Mutating a minibinder against a DUF5376 family protein

A tryptophan on one of the target's helices marks this site, alongside tyrosines, arginines and an acidic loop. The target is a DUF5376 family protein from Pseudomonadota, and the binder is a 77-residue minibinder that meets it mainly through helix 3. Every structure and every effect on binding described here is a computed prediction, not a measurement.

Target sequence: MEIKFTTRFVEVWHKRIHDIEFEYNTEPINALYCYLRELSYNLEFAKEILSQLDSNKLFDIDFSSSYWGVDITDDKFKIYSLMDENDTENQTTLTKHEFRTVIFEWIAFLKNPPNEGYEKLVSMN

Starting binder sequence: RLKFSELLEIAQEQVDKFIEELEEKKNKNLSDKEAVKKIEEAKEAVEKFKDQLKNVKNRSELFRVLQDFRDVLKFLQ

Each trial is compared with the working design, the best so far, which is initially the starting binder. Mutations are always in the binder, and the residues they contact are the target's.

Trial 1. Arg1Lys, Lys48Leu and Asp71Tyr. Binder Arg1, in the N-terminal loop, forms salt bridges with target Glu27, Asp87 and Glu89. Lys48 in helix 2 touches Val12, and Asp71 in helix 3 pairs with Arg37 beside Tyr41. Predicted affinity decreases. Lys1 keeps Asp87 and Glu89, Leu48 keeps Val12, and Tyr71 lies against Trp13, Ile17 and Tyr41. These aromatic contacts may not repay the lost charge pairs with Arg37 and Glu27.

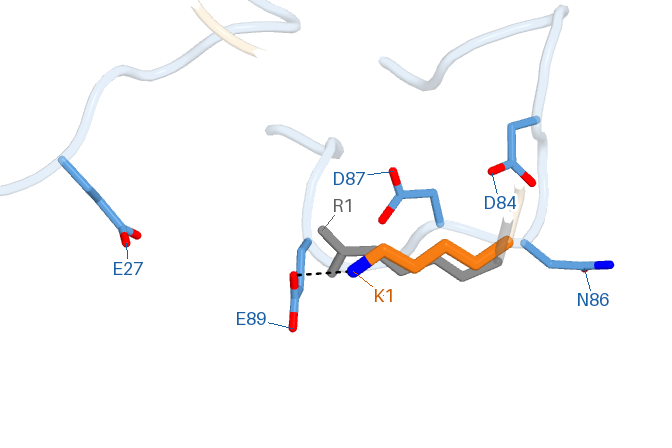
Arg1Lys near target Glu27, Asp87 and Glu89, with the old side chain gray, the new one orange and target residues blue. Dashes in these pictures mark polar contacts in a single prediction; the discussion ignores those that don't recur across predictions.

Trial 2. Arg1His and Asp68Trp. Besides the terminal arginine, this replaces a helix 3 aspartate that bridges target Arg8 and Arg37 and touches Val10. Predicted binding is greatly reduced, with no reliable complex to inspect. A bulky, neutral indole plausibly suits the arginines poorly, though histidine also gives up most of the charge at position 1.

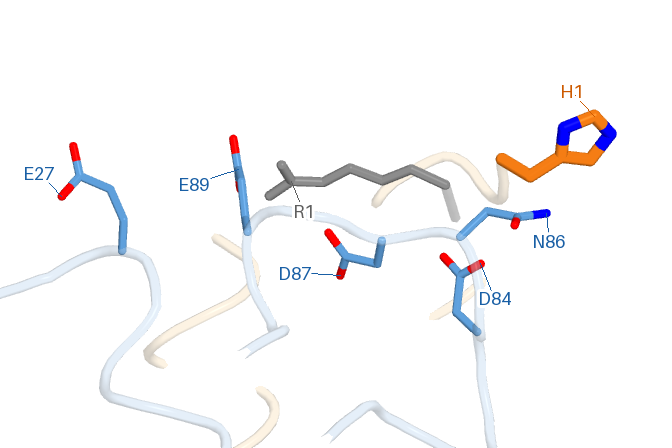
Arg1His with target Glu27, Asp87 and Glu89.

Trial 3. Phe63Met and Arg64Trp. In binder helix 3, Phe63 rests against target Asn30, Trp68 and Met83. Arg64 pairs with Asp19 and hydrogen-bonds to Tyr33, while lying near the like-charged Arg8. The pair is predicted to weaken binding sharply, and the binder's placement becomes uncertain. Losing either the flat ring or the polar links could be responsible.

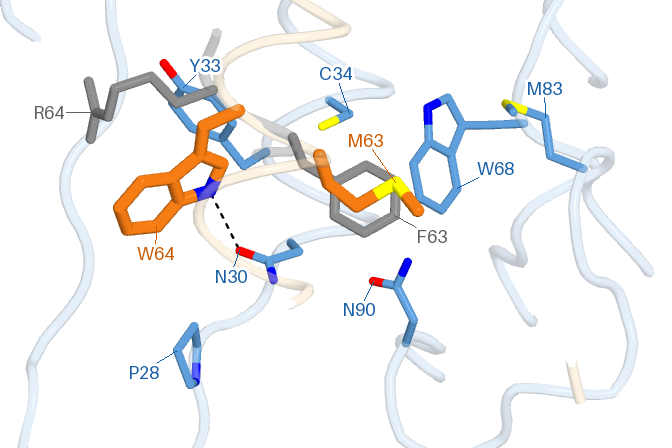
Phe63Met and Arg64Trp with target Asn30, Tyr33, Trp68 and Met83.

Trial 4. Leu7Phe and Asp68Ser. Binder Leu7, in helix 1, touches target Met83, and Asp68 engages Arg8 and Arg37. Predicted affinity decreases steeply, leaving no dependable model of the interface. Serine is small, so the suspected problem at 68 is missing charge, although crowding by Phe7 could also contribute.

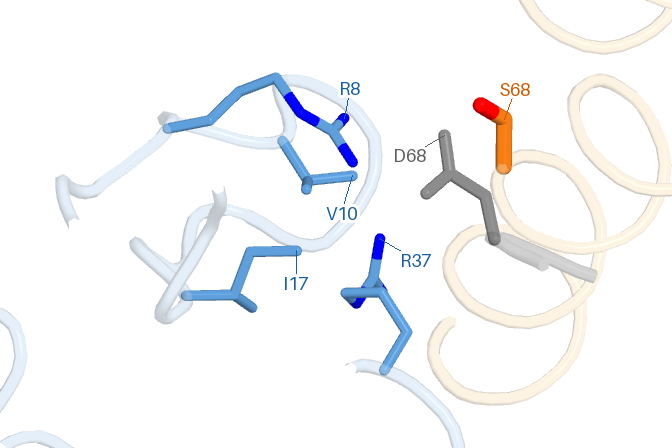
Asp68Ser with target Arg8, Val10 and Arg37.

Trial 5. Arg1Phe and Phe75Leu. Binder Arg1 faces the target's acidic residues, and Phe75, late in helix 3, lies against Trp13. Predicted binding is reduced. Phe1 touches Asp87 and makes a backbone hydrogen bond to Asp84, but cannot form salt bridges. Leu75 shifts to Tyr41, and binder Leu7 and Phe63 lose target Met83. An oily ring among carboxylates is one plausible cost.

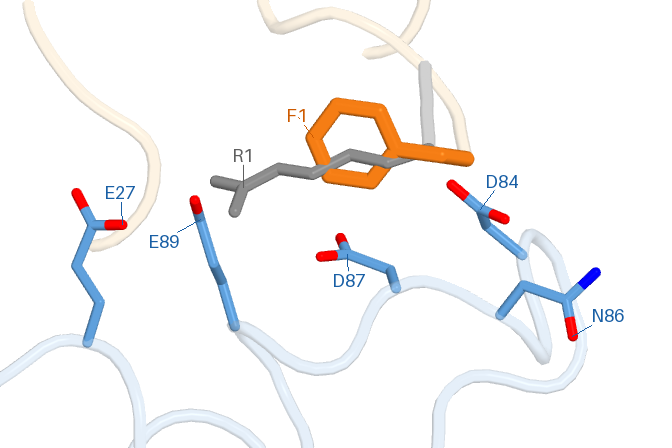
Arg1Phe with target Asp84, Asp87 and Glu89.

Trial 6. Leu7Phe, Phe63Trp and Lys74Pro. Binder Leu7 and Phe63 share target Met83, while Lys74 in helix 3 leans on Tyr41. There is a large decrease in predicted affinity, and the model settles on no clear arrangement. Proline lacks the backbone hydrogen a helix needs, making it a reasonable suspect, but the enlarged side chains are not tested separately.

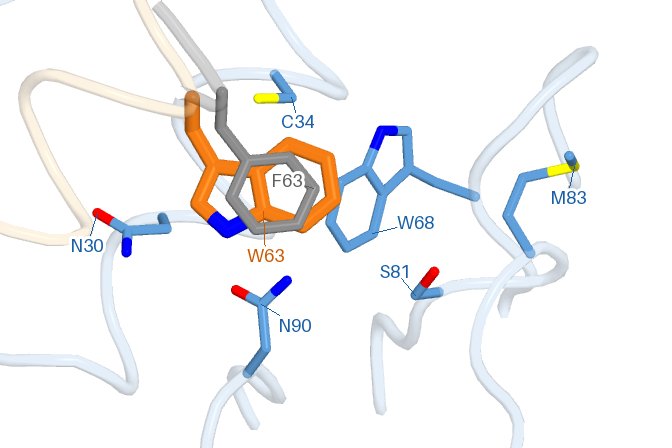
Phe63Trp with target Asn30, Trp68 and Met83.

Trial 7. Ile10Val, Gln67Ile and Asp68Glu. Binder Ile10 in helix 1 touches target Met83, Gln67 in helix 3 lies along Arg37, and Asp68 pairs with Arg8 and Arg37. Predicted binding is much reduced, with no trustworthy contacts. Glutamate preserves the charge, so its extra length may matter, or the branched isoleucine may fit badly beside Arg37.

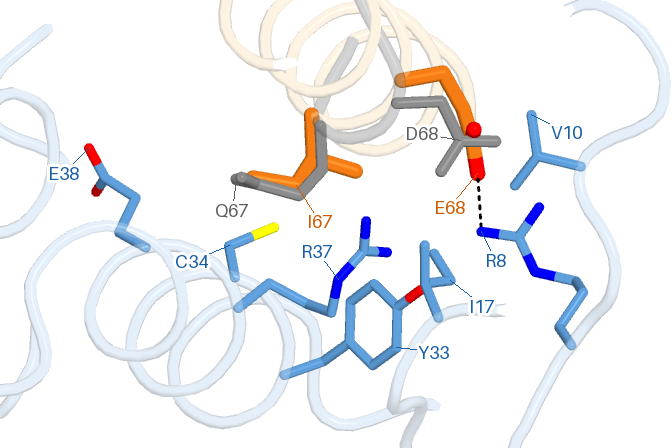
Asp68Glu and Gln67Ile with target Arg8, Val10 and Arg37.

Trial 8. Arg64Glu, Gln67Met and Phe75Ser. These helix 3 residues contact target Asp19 and Tyr33, Arg37, and Trp13, respectively. Together the mutations are predicted to weaken binding severely, and the docking is unresolved. Glutamate at 64 could attract target Arg8 but repel Asp19, though no single cause can be identified.

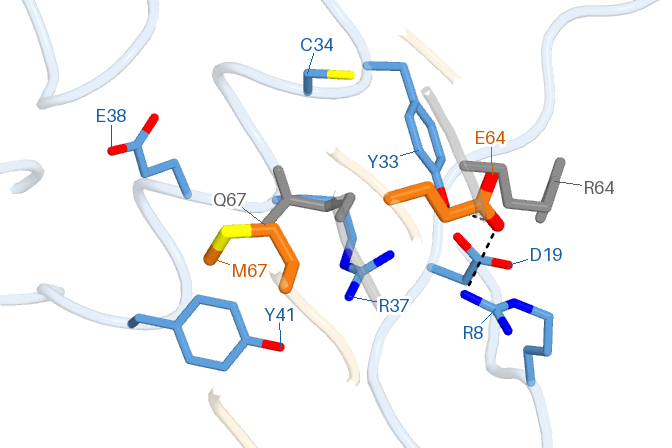
Gln67Met and Arg64Glu with target Arg8, Asp19, Tyr33 and Arg37.

Trial 9. Ile10Val, Phe63Leu and Arg64His. Binder Ile10 touches target Met83, Phe63 sits against Asn30, Trp68 and Met83, and Arg64 reaches Asp19 and Tyr33. Predicted affinity decreases greatly, without a credible bound structure. All three replacements are smaller, so they may leave this side of the interface underfilled.

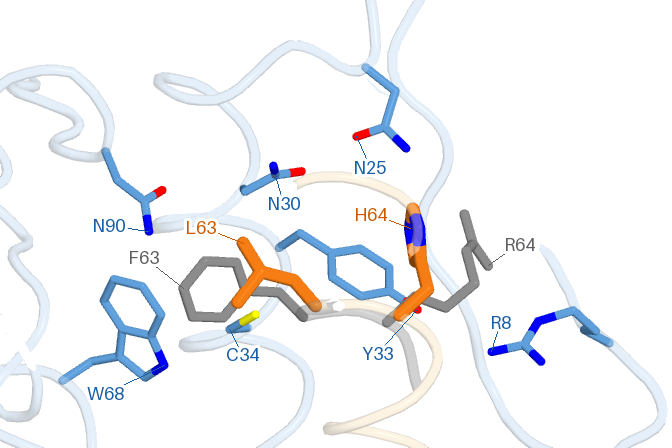
Phe63Leu and Arg64His with target Asn30, Tyr33 and Trp68.

Trial 10. Arg1Asn and Phe63Ile. These replace the binder's terminal salt-bridging residue and its ring beside target Trp68. Predicted binding is strongly reduced, and the binder cannot be placed reliably. Like methionine and leucine, isoleucine is hydrophobic but not aromatic, hinting that shape matters at 63, although each came with other mutations.

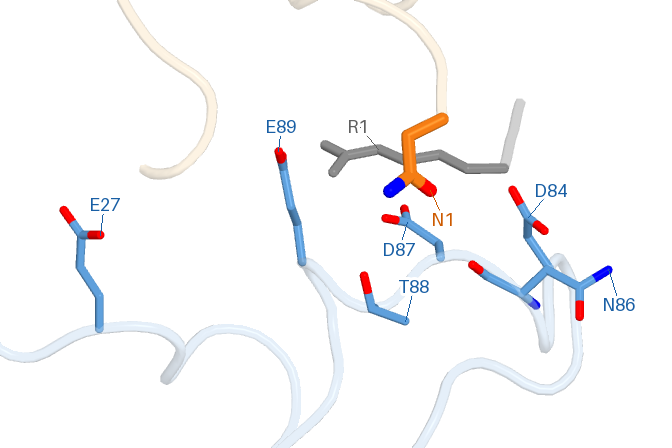
Arg1Asn with target Glu27, Asp87 and Glu89.

Trial 11. Phe49Leu, Phe63Trp and Val72Thr. Binder Phe49 in helix 2 touches target Val12, Phe63 meets Asn30, Trp68 and Met83, and Val72 in helix 3 touches Trp13. Predicted binding is essentially unchanged, and none of these is kept. Leu49 retains Val12, Trp63 adds Ser81 to its neighbours, and Thr72 hydrogen-bonds to Trp13. A larger aromatic can evidently fit at 63, pointing to Phe7 or Pro74 in trial 6.

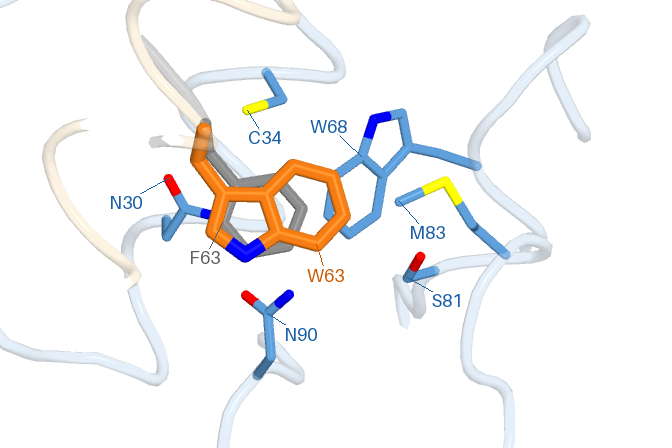
Phe63Trp with target Asn30, Trp68, Ser81 and Met83.

Trial 12. Arg1Tyr and Arg70Gln. Binder Arg1 pairs with the target's carboxylates, and Arg70 in helix 3 lies against Tyr67. A large decrease in predicted affinity follows, with no well-defined complex. Removing two positive charges may lessen attraction to the acidic surface, but there are no reliable contacts to confirm this.

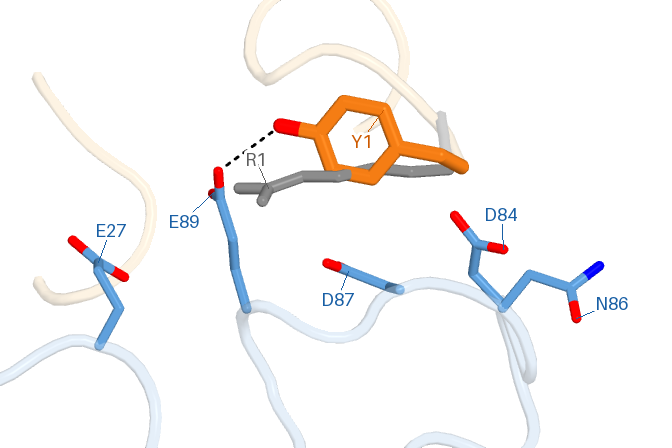
Arg1Tyr with target Glu27, Asp87 and Glu89.

Trial 13. Arg1Asn, Gln67Trp and Lys74Ile. The original binder residues meet the target's acidic patch, Arg37 and Tyr41, respectively. This set is predicted to weaken binding greatly, and yields no convincing orientation. As with isoleucine and methionine at 67, tryptophan may put too much nonpolar bulk against Arg37, though its effect is not isolated.

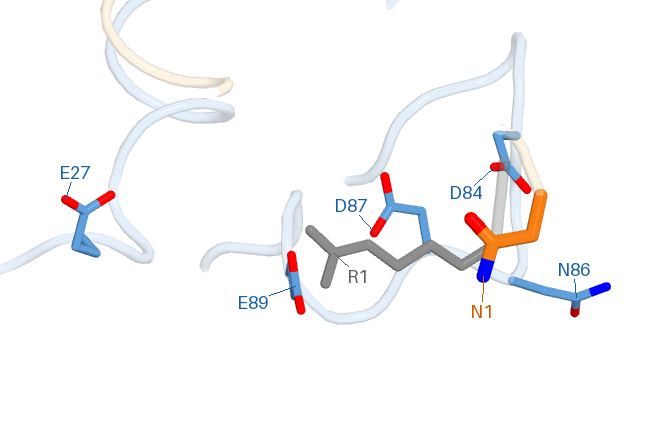
Arg1Asn with target Asp84, Asp87 and Glu89.

Trial 14. Lys74His and Phe75Ser. Near the end of binder helix 3, Lys74 touches target Tyr41 and Phe75 touches Trp13. Predicted affinity increases, and both mutations enter the working design. His74 and Ser75 keep the same partners. Binder Ser60 gains a hydrogen bond to target Asn30, and Phe63 trades Met83 for Cys34, suggesting that the helix reseats slightly. Ser75 is therefore unlikely to explain trial 8 alone.

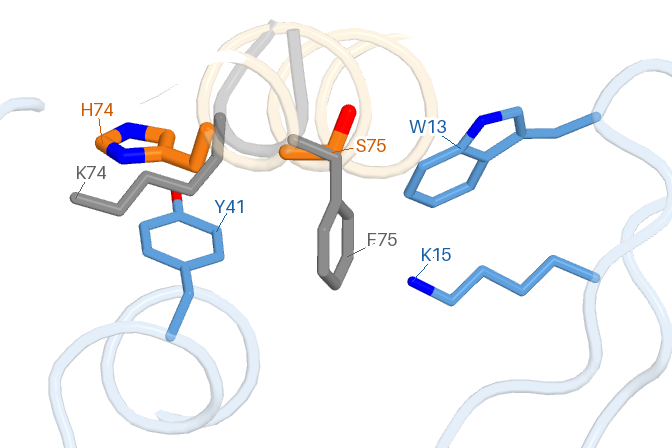
Phe75Ser and Lys74His with target Trp13 and Tyr41.

Trial 15. Arg59Lys, Gln67Ala and Val72Ile, all in helix 3. In the working design, Arg59 pairs with target Asp87, Gln67 touches Arg37 and hydrogen-bonds to Tyr41, and Val72 meets Trp13. Predicted binding is improved, and all three are carried forward. Lys59, Ala67 and Ile72 retain Asp87, Arg37 and Trp13, respectively. Binder Phe69 now reaches Trp13 and Arg70 reaches Tyr41, while Phe49 loses Val12, and Asp71 and Ser75 lose Trp13. Alanine may let the helix approach more closely, with isoleucine adding hydrophobic surface.

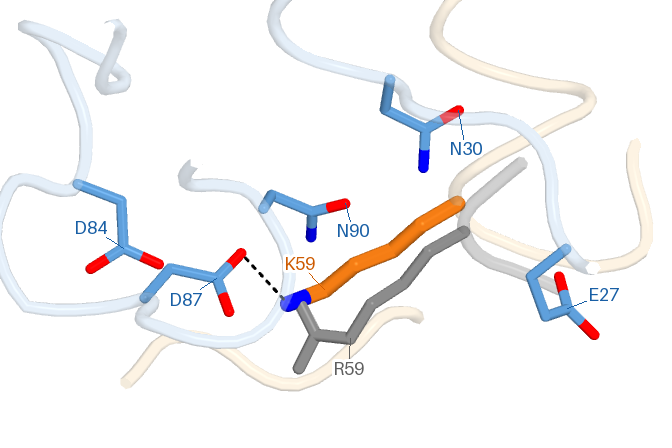
Arg59Lys with target Glu27, Asp84 and Asp87.

Trial 16. Phe49Met and Arg70Lys. Binder Phe49 now only grazes target Trp13, and Arg70 contacts Tyr41 and Tyr67. Predicted affinity is about the same, so the working design stands. Met49 reaches Val12, Lys70 keeps both tyrosines, and the backbone of binder Ala67 hydrogen-bonds to Arg37. Binder Phe63 and Phe69 lose target Asn90 and Trp13, so gains and losses may cancel.

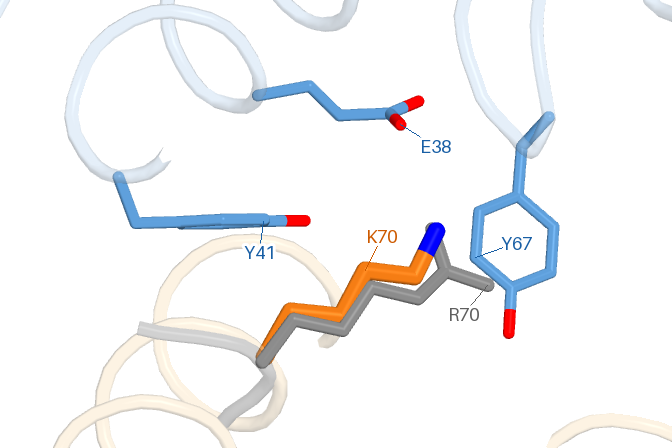
Arg70Lys with target Glu38, Tyr41 and Tyr67.

Trial 17. Phe69Leu and Arg70Leu. In binder helix 3, Phe69 touches target Trp13 and Arg70 touches Tyr41 and Tyr67. Predicted binding is effectively unchanged, and neither is adopted. Leu69 has no persistent target contact, whereas Leu70 holds both tyrosines. Those rings seem to need hydrocarbon surface more than positive charge.

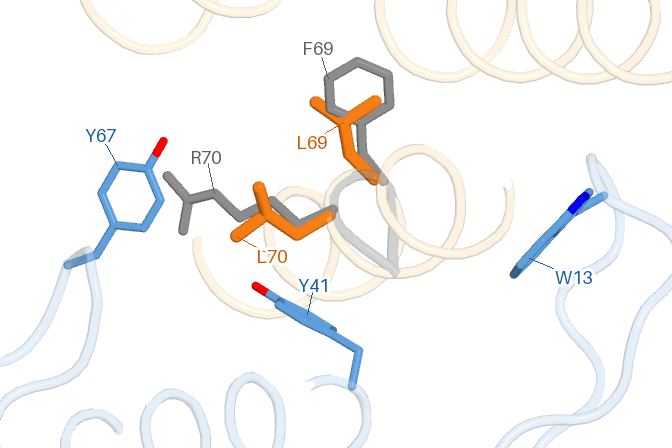
Arg70Leu and Phe69Leu with target Trp13, Tyr41 and Tyr67.

Trial 18. Phe49Leu and Arg70Leu. Binder Phe49 makes marginal contact with target Trp13, and Arg70 lies against the two tyrosines. The combination is predicted to strengthen binding and joins the working design. Leu49 meets Val12, Leu70 keeps Tyr41 and Tyr67, and binder Asp71 and Ser75 regain Trp13. The contacts resemble trial 16 and do not explain the difference. Each mutation appeared earlier in a neutral set, so context probably matters.

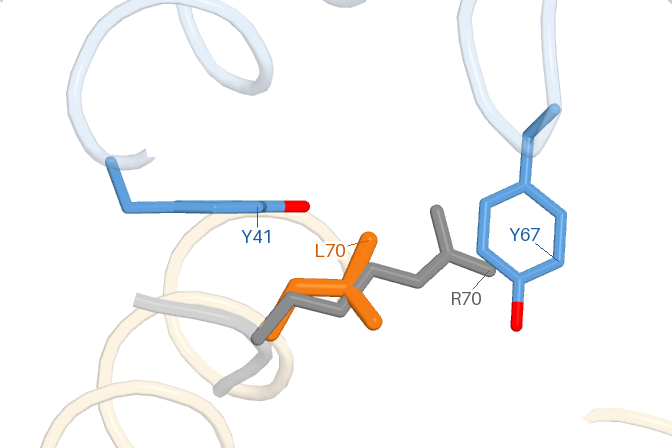
Arg70Leu with target Tyr41 and Tyr67.

Trial 19. Arg1Ser, Leu8Ile and Leu66Phe. Binder Arg1 pairs with target Asp87 and Glu89, while Leu8 in helix 1 and Leu66 in helix 3 have no lasting target contacts. Predicted affinity increases, and all three are kept. Ser1 touches Asn86 and Asp87, Ile8 stays out of the interface, and Phe66 meets Tyr67. Binder Gln14 and Asp71 gain hydrogen bonds to target Tyr67 and Ser40, respectively, and Leu70 reaches Glu38, though Asp71 loses Trp13. Fuller packing around Tyr67 may outweigh the lost salt bridges, which are not indispensable here.

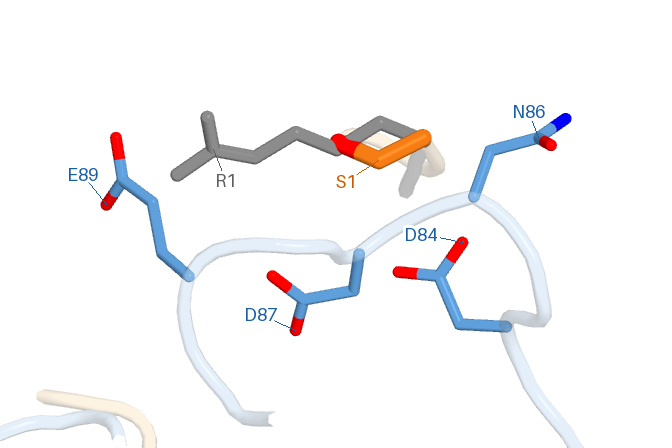
Arg1Ser with target Asn86, Asp87 and Glu89.

The design from trial 19 is the best overall, with a confidently modelled interface and predicted binding greatly improved over the start.

Final binder sequence: SLKFSELIEIAQEQVDKFIEELEEKKNKNLSDKEAVKKIEEAKEAVEKLKDQLKNVKNKSELFRVFADFLDILHSLQ

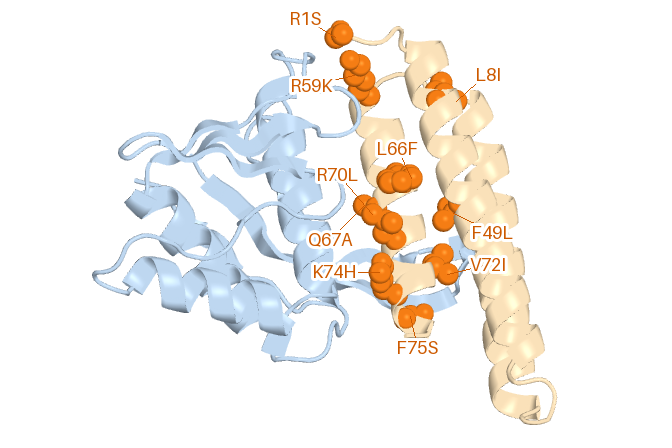
The final complex, with the target pale blue, the binder pale orange and side chains that differ from the start as orange spheres.

For this target, the predictions favor a helix carrying Asp68 and Asp71 against target Arg37, with Asp68 also engaging Arg8. They favor an aromatic at binder position 63 beside target Asn30 and Trp68, and a small residue at 67. Arg64 is retained, since every set replacing it greatly reduces predicted binding. Around these, binder Phe66, Leu70 and His74 cover target Tyr67 and Tyr41, while Leu49, Ile72 and the small Ser75 meet Val12 and Trp13. Binder Lys59 supplies a positive charge for target Asp87, and position 1 accommodates arginine or, in the final setting, serine.

The predictions disfavor sets that replace either aspartate, remove the ring at 63, put a large hydrophobic side chain at 67 or an aromatic at 1, or introduce proline into helix 3. Because mutations always come in groups, each preference remains an inference.